Fitting a minibinder to a CpXC domain-containing protein

A phenylalanine projects from a helix of the target, a CpXC domain-containing protein, offering an aromatic surface near a run of acidic residues. Facing it is a three-helix minibinder of 64 residues.

Target sequence: MKFFASDDWKCPKCGTENYIADSVNEIVPNKTVRELEEENIDVPFECDNCGYKEVILVGYNEEKDRFVVDYFGTKLFRNCKKKREQILKDANLL

Starting binder: MRRSARRKVFEFFEENDEATKERFVDLFDEEADREMENAPDEEVDRVFDEIAERVLRKVLASQQ

A model of the two together, with the target as the first chain:
Amino acid sequence: MKFFASDDWKCPKCGTENYIADSVNEIVPNKTVRELEEENIDVPFECDNCGYKEVILVGYNEEKDRFVVDYFGTKLFRNCKKKREQILKDANLL
Amino acid sequence: MRRSARRKVFEFFEENDEATKERFVDLFDEEADREMENAPDEEVDRVFDEIAERVLRKVLASQQ
């Protein structure tokens, strides 16, 4: 089973770089590269340093063969409280 | 499903400057505040995608 590389996520509250590749790979174990190119993945995550909770939006970049963090897309979720809370609750972070 | 609204927005953010991306976010937030508050839970994803596509069109049209 392929392990997908991922960029780190910088916490907007404390600035700590967080390793998120394990979390990404827990979400995508049965997806093909084609499926990853058609939709982005929502990664509920809690900052290792300060505990800030985020729904991190990541997209697979085929040219780099890794996931990159979509910081602007993540902002969209931050302000969509209903959607954000639903995802965090389902991941037991709320 | 080939290209979701979220995938299109992701590609837009990869290809545009910071000012354009901030404008997208500001417009999206304005429309989402009006439309997501009243959306039934079962329609939240659809309404989100509709707003994203509409705002994308507005931002791209203003670049002409």
């Amino acid at each position: 089973m392929k392990f997908f590389a991922s960029d780190d996520w910088k916490c907007p509250k404390c600035g700590t770089e967080n390793y998120i590749a394990d979390s990404v790979n827990e979400i995508v174990p049965n997806k093909t590269v084609r499926e990853l190119e058609e939709e982005n993945i929502d990664v509920p995550f809690e900052c290792d340093n300060c505990g800030y909770k985020e729904v991190i939006l990541v997209g697979y970049n085929e040219e780099k063969d890794r996931f990159v963090v979509d910081y602007f897309g993540t902002k969209l979720f931050r302000n969509c409280k209903k959607k954000r809370e639903q995802i965090l609750k389902d991941a037991n972070l709320l | 499903m080939r290209r979701s609204a979220r995938r299109k927005v992701f590609e837009f953010f990869e290809e545009n400057d910071e000012a354009t991306k901030e404008r997208f976010v500001d417009l999206f937030d304005e429309e989402a505040d009006r439309e997501m508050e009243n959306a039934p839970d079962e329609e939240v994803d659809r309404v989100f995608d509709e707003i994203a596509e509409r705002v994308l069109r507005k931002v791209l049209a203003s670049q002409q």

All structures and binding effects here, however plausible, are computed rather than measured. Each mutant is made from, and compared with, the parent, meaning the best design so far. Substitutions are always in the binder, and target residues are marked as such.

Problem. Phe24 rests on target Leu76, and the Ala39 backbone hydrogen-bonds to target Lys82. What happens to binding with F24I+A39S?

Solution. Predicted binding deteriorates, and the parent stays. No reliable pose emerges. Isoleucine may cover the leucine poorly, but either substitution could be responsible.

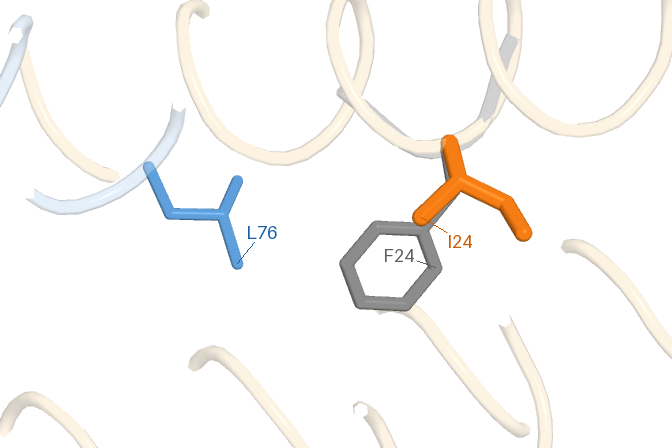
F24I overlaid on the parent's pose near target Leu76, with the old side chain gray, the new one orange and target residues blue. Dashes in these pictures mark polar contacts in a single prediction; the text goes by what most predictions agree on, which may be fewer bonds.

Problem. Arg6 forms a salt bridge with target Asp42 and lies against target Phe77, near the like-charged target Lys83. Ala32 grazes target Cys80. True or false: R6V+A32L binds less well than the parent.

Solution. True, as modelled, so it is dropped. Its placement is uncertain, though valine cannot keep the salt bridge, which may contribute.

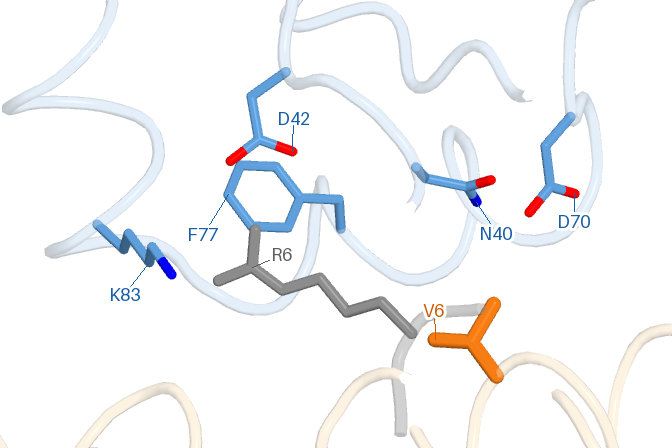
R6V beside target Asp42, Phe77 and Lys83.

Problem. Met36, in helix 2, leans on target Cys80. For binding, is M36Y an upgrade or a downgrade?

Solution. A predicted downgrade, so methionine stays. The pose is unresolved, but a rigid ring may not fit where a flexible chain did.

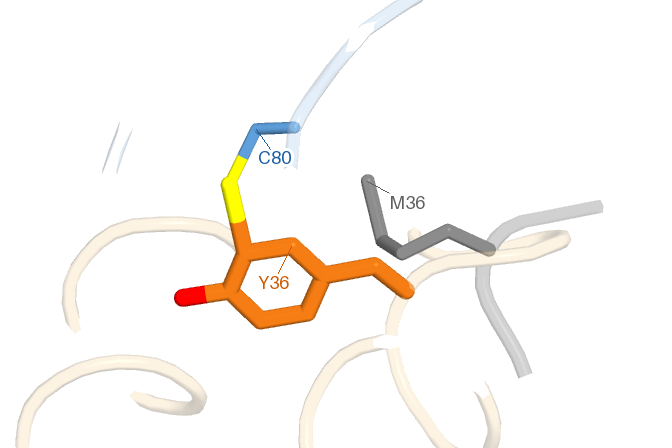
M36Y beside target Cys80.

Problem. Along helix 2, Lys21 touches target Phe72 and Asp29 hydrogen-bonds to target Asn79. Predict the effect of K21R+D29N on complex formation.

Solution. It is predicted to be disfavoured, and the parent stands. Both substitutions are conservative, although one removes a charge, and no dependable contacts explain the loss.

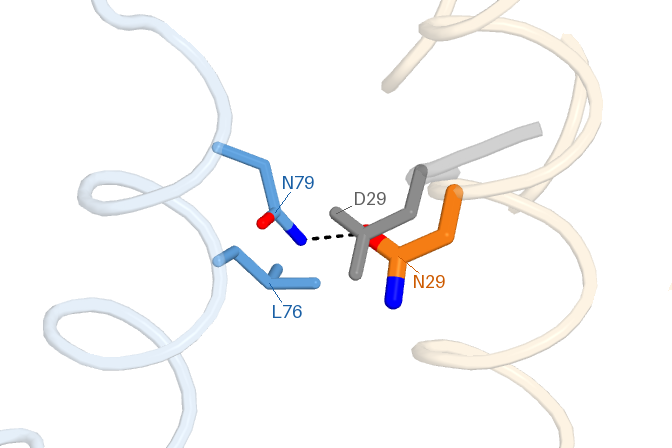
D29N beside target Leu76 and Asn79.

Problem. Arg7 lies along target Glu37 to Glu39, hydrogen-bonding to the target backbone at Glu37 and Tyr60. Phe28 covers target Leu76 and Cys80. Should R7Y+F28M go into affinity maturation?

Solution. No; it undermines predicted binding and yields no convincing pose. Losing either a positive charge beside the glutamates or a packing ring could be costly.

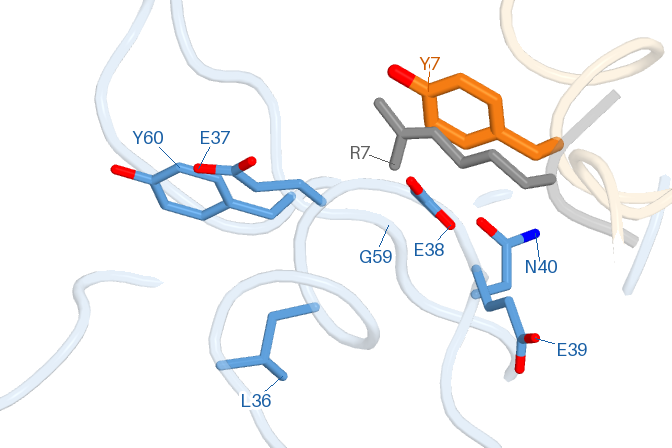
R7Y beside target Glu37, Glu38, Glu39 and Tyr60.

Problem. Arg7 lines those same target glutamates, while the backbone of loop residue Ala39 bonds to target Lys82. What does R7H+A39E do to affinity?

Solution. It reduces predicted affinity and is discarded. The arrangement is unclear, but histidine, short and mostly neutral, may suit the acidic stretch poorly.

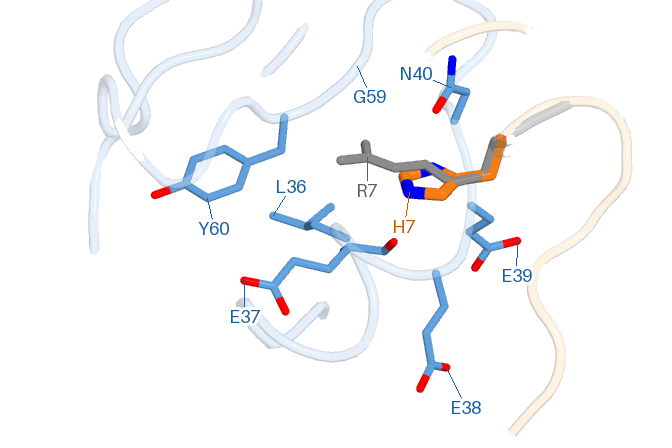
R7H overlaid on the parent's pose near target Glu37, Glu38 and Glu39.

Problem. Met1 brushes target Glu38, and Glu14, in helix 1, just reaches target Asn61 and Val68. What happens to binding with M1Q+E14Q?

Solution. Predicted binding improves, and this becomes the parent. Gln1 makes no lasting contact, while Gln14 skims target Val68 and Asp70. Removing a negative charge near that aspartate may help, though neither substitution is tested alone.

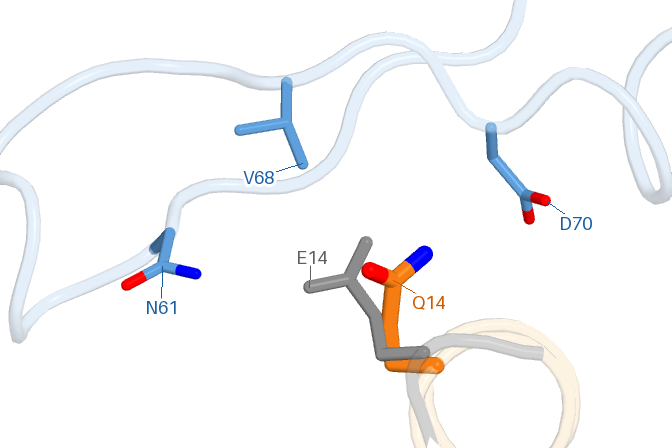
E14Q beside target Asn61, Val68 and Asp70.

Problem. Glu11, in helix 1, has no consistent target contact. True or false: with E11F, the binder no longer binds as well as the parent.

Solution. True; modelled binding is far poorer, so glutamate stays. No trustworthy pose results, and the parent's contacts do not explain why.

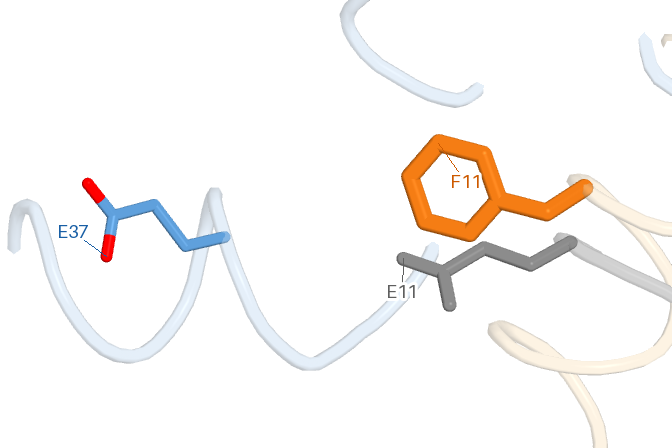
E11F near target Glu37.

Problem. In helix 1, Phe10 nestles among target Asn40, Gly59, Val68 and Asp70, and Phe13 meets target Phe72, Gly73 and Leu76. Is F10L+F13V an upgrade or a downgrade?

Solution. A large predicted downgrade, which is not kept. The binder cannot be placed reliably. Smaller side chains probably leave gaps where flat rings lay against the target's glycines.

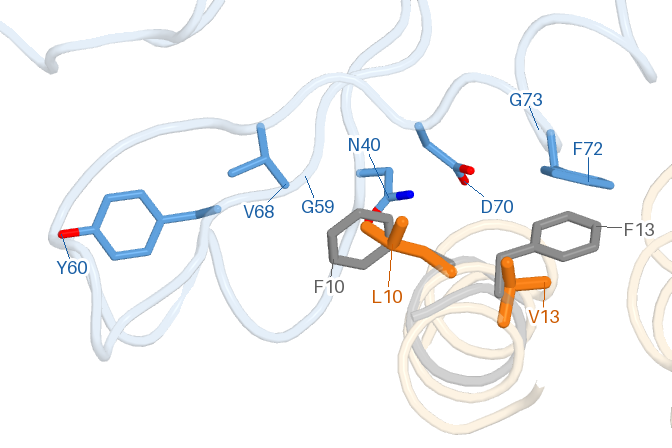
F10L+F13V overlaid on the parent's pose near target Gly59, Val68, Phe72 and Gly73.

Problem. Arg6 pairs with target Asp42, and Phe10 fills the patch around target Gly59. Predict the effect of R6Y+F10N on complex formation.

Solution. It is predicted to be strongly disfavoured, and the parent remains. No clear pose appears. A salt bridge and a buried ring go together, so their costs cannot be separated.

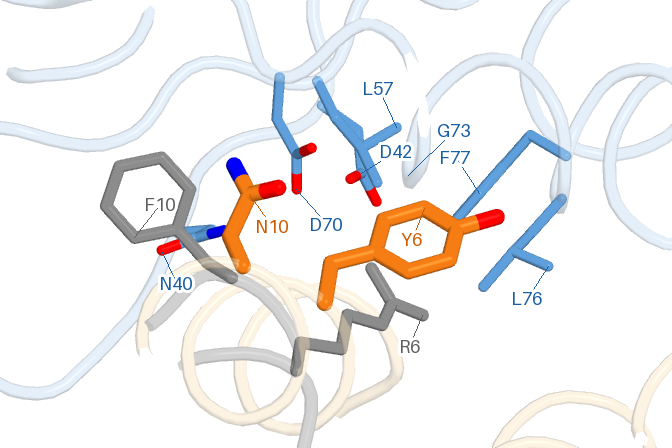
R6Y+F10N overlaid on the parent's pose near target Asn40, Asp42, Leu57 and Asp70.

Problem. Arg6 bridges to target Asp42, while Phe24, in helix 2, contacts target Leu76. Should R6L+F24I go into affinity maturation?

Solution. No; computed binding falls sharply, leaving the pose undefined. Both mutants carrying F24I lose, which casts suspicion on it without isolating it.

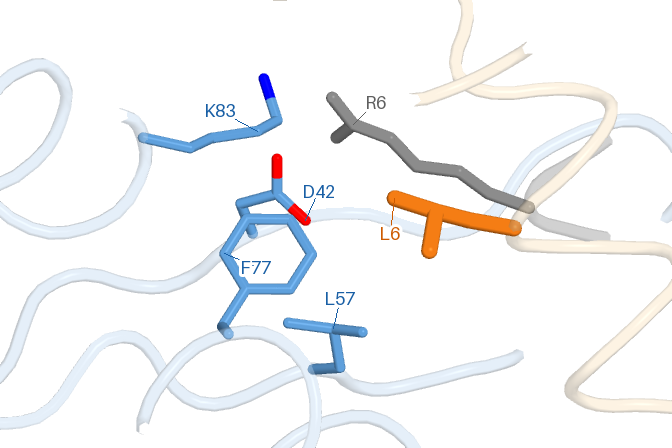
R6L overlaid on the parent's pose near target Asp42, Leu57, Phe77 and Lys83.

Problem. Phe13 sits against target Phe72, Gly73 and Leu76, and Val25 against target Lys75 and Leu76. What does F13W+V25F do to affinity?

Solution. It lowers expected affinity and is set aside. The geometry is uncertain, but two enlarged side chains may crowd the target's helix.

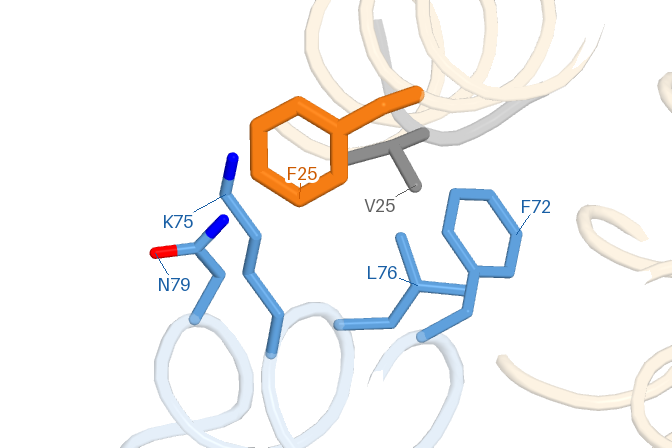
V25F beside target Phe72, Lys75, Leu76 and Asn79.

Problem. The binder's own Glu37, late in helix 2, only grazes target Lys82. What happens to binding with E37P?

Solution. Predicted binding improves greatly, giving a new parent. Pro37 holds no target contact, but the pose shifts. Arg6 now meets target Leu57 and escapes target Lys83, Arg7 hydrogen-bonds to target Asn40, and Val9 reaches target Phe72. Phe13 leaves target Gly73 and Leu76. Proline restricts the backbone, so it may reshape the helix end and let the binder settle differently.

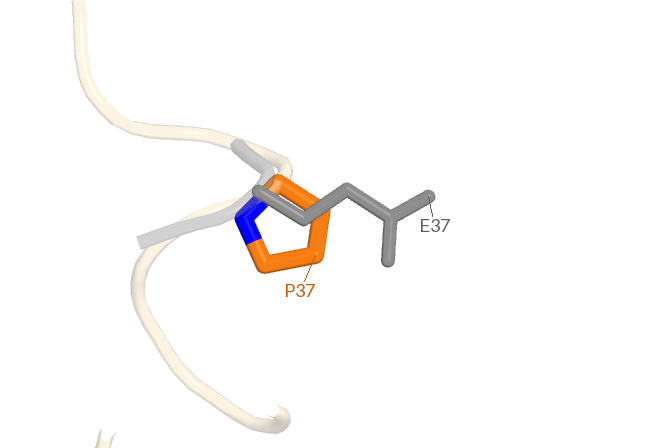
E37P with the old binder overlaid on the new pose and no target residue close enough to draw.

Problem. Arg6 now rests on target Leu57, and Lys21 has no stable target partner. True or false: R6Q+K21R binds less well than the parent.

Solution. False; it is predicted to bind better and becomes the parent. Gln6 touches target Asn40 as well as Leu57, while Arg21 stays unengaged. With the salt bridge already absent in this pose, a shorter, neutral chain may fit position 6 better, although K21R could also contribute.

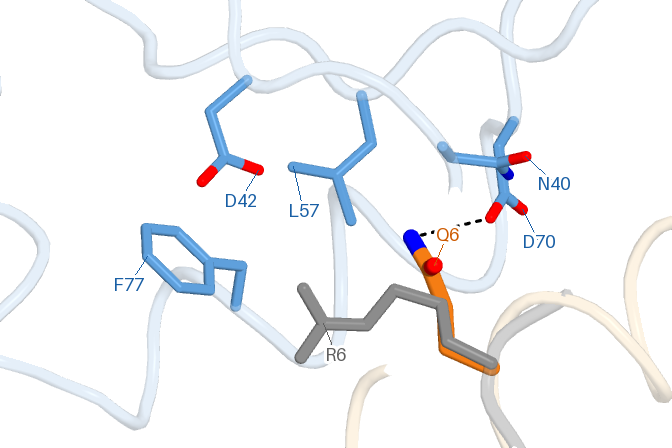
R6Q beside target Asn40, Asp42 and Leu57.

Problem. Arg2, in the opening loop, keeps no target contact, while Phe10 lies among target Asn40, Gly59, Val68 and Asp70. Is R2F+F10L an upgrade or a downgrade?

Solution. A steep predicted downgrade, so the parent holds. No credible pose is found. Every mutant replacing Phe10 fares far worse, suggesting that its ring matters, though each carries a second substitution.

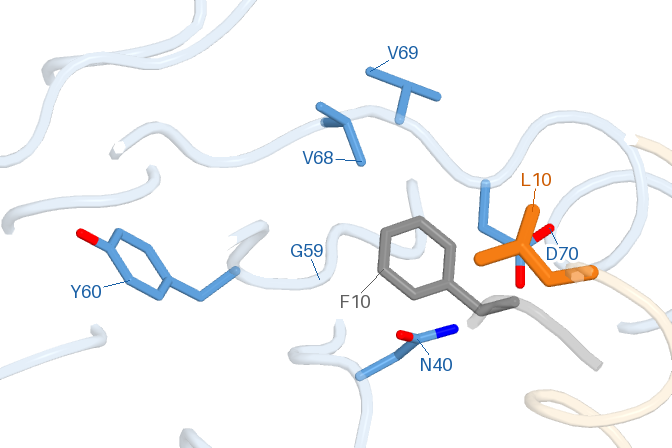
F10L beside target Asn40, Gly59, Val68 and Asp70.

Problem. Arg2 still lacks a regular partner on the target. Predict the effect of R2P on complex formation.

Solution. It is predicted to be essentially unaffected, so the parent is retained. Pro2 brushes target Glu38, and Gln6 loses its packing against target Asn40. These changes may be minor or may cancel.

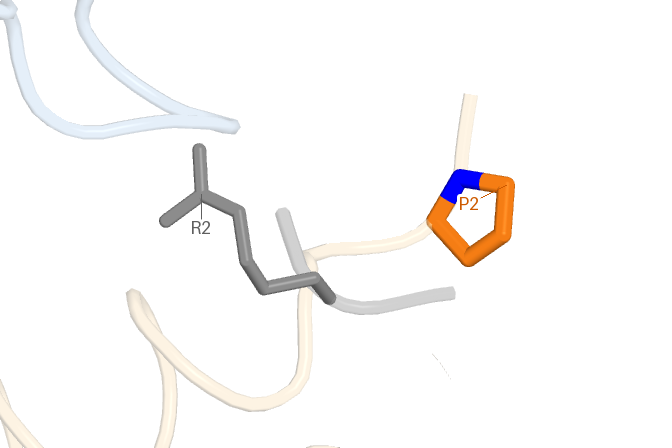
R2P with the old binder overlaid on the new pose and no target residue near enough to show.

Problem. Arg7 lies on target Glu38 and Glu39, hydrogen-bonding to target Asn40 and the backbone of target Tyr60. Lys58, in helix 3, makes no persistent target contact. Should R7K+K58R go into affinity maturation?

Solution. Yes; it boosts predicted binding and is kept. Lys7 retains the bond to target Asn40, adds packing against target Glu37, and switches its backbone partner to target Leu36. Unlike tyrosine or histidine, lysine preserves a flexible positive chain, which probably suits this acidic stretch. A contribution from Arg58, still off the interface, cannot be excluded.

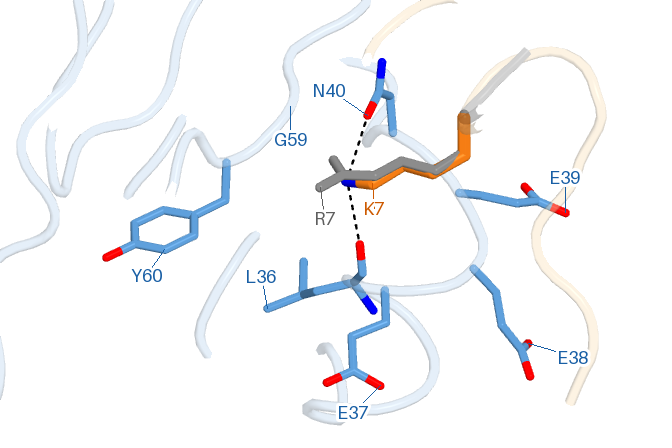
R7K beside target Leu36, Glu37, Glu38, Glu39 and Asn40.

That mutant is the best design overall, carrying M1Q+R6Q+R7K+E14Q+K21R+E37P+K58R. It is predicted to bind far better than the starting binder, with a confidently modelled interface.

Final binder: QRRSAQKKVFEFFQENDEATRERFVDLFDEEADREMPNAPDEEVDRVFDEIAERVLRRVLASQQ

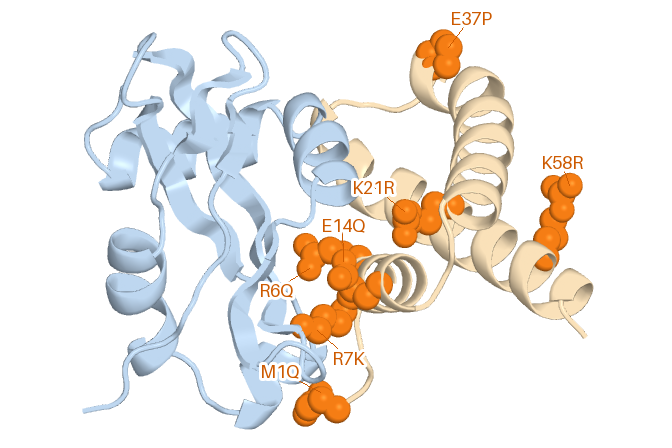
The final complex, with the target pale blue, the binder pale orange and side chains that differ from the start as orange spheres.

The predictions favour a binder that meets the target's acidic stretch with polar groups. Ser4 hydrogen-bonds to the backbone of target Glu38, and position 7 suits a flexible cation, preferably lysine. Neutral amides fit nearby, with Gln6 bonding to the backbone of target Asn40 and Gln14 to target Asn61.

They also favour a hydrophobic centre. Phe10 covers target Gly59 and Val68, while Val9, Phe13, Phe24, Val25 and Phe28 surround the projecting target Phe72. Further along, Phe28 and Phe48 meet target Leu76, Val44 and Phe48 touch target Asn79, and Asp45 forms a salt bridge with target Lys83. Proline at binder position 37 appears to help indirectly.

The models argue against aromatic rings at binder positions 11 and 36. On the weaker evidence of paired substitutions, they also discourage a ring at position 7, shrinking Phe10, Phe13, Phe24 or Phe28, and enlarging positions 13 and 25 together.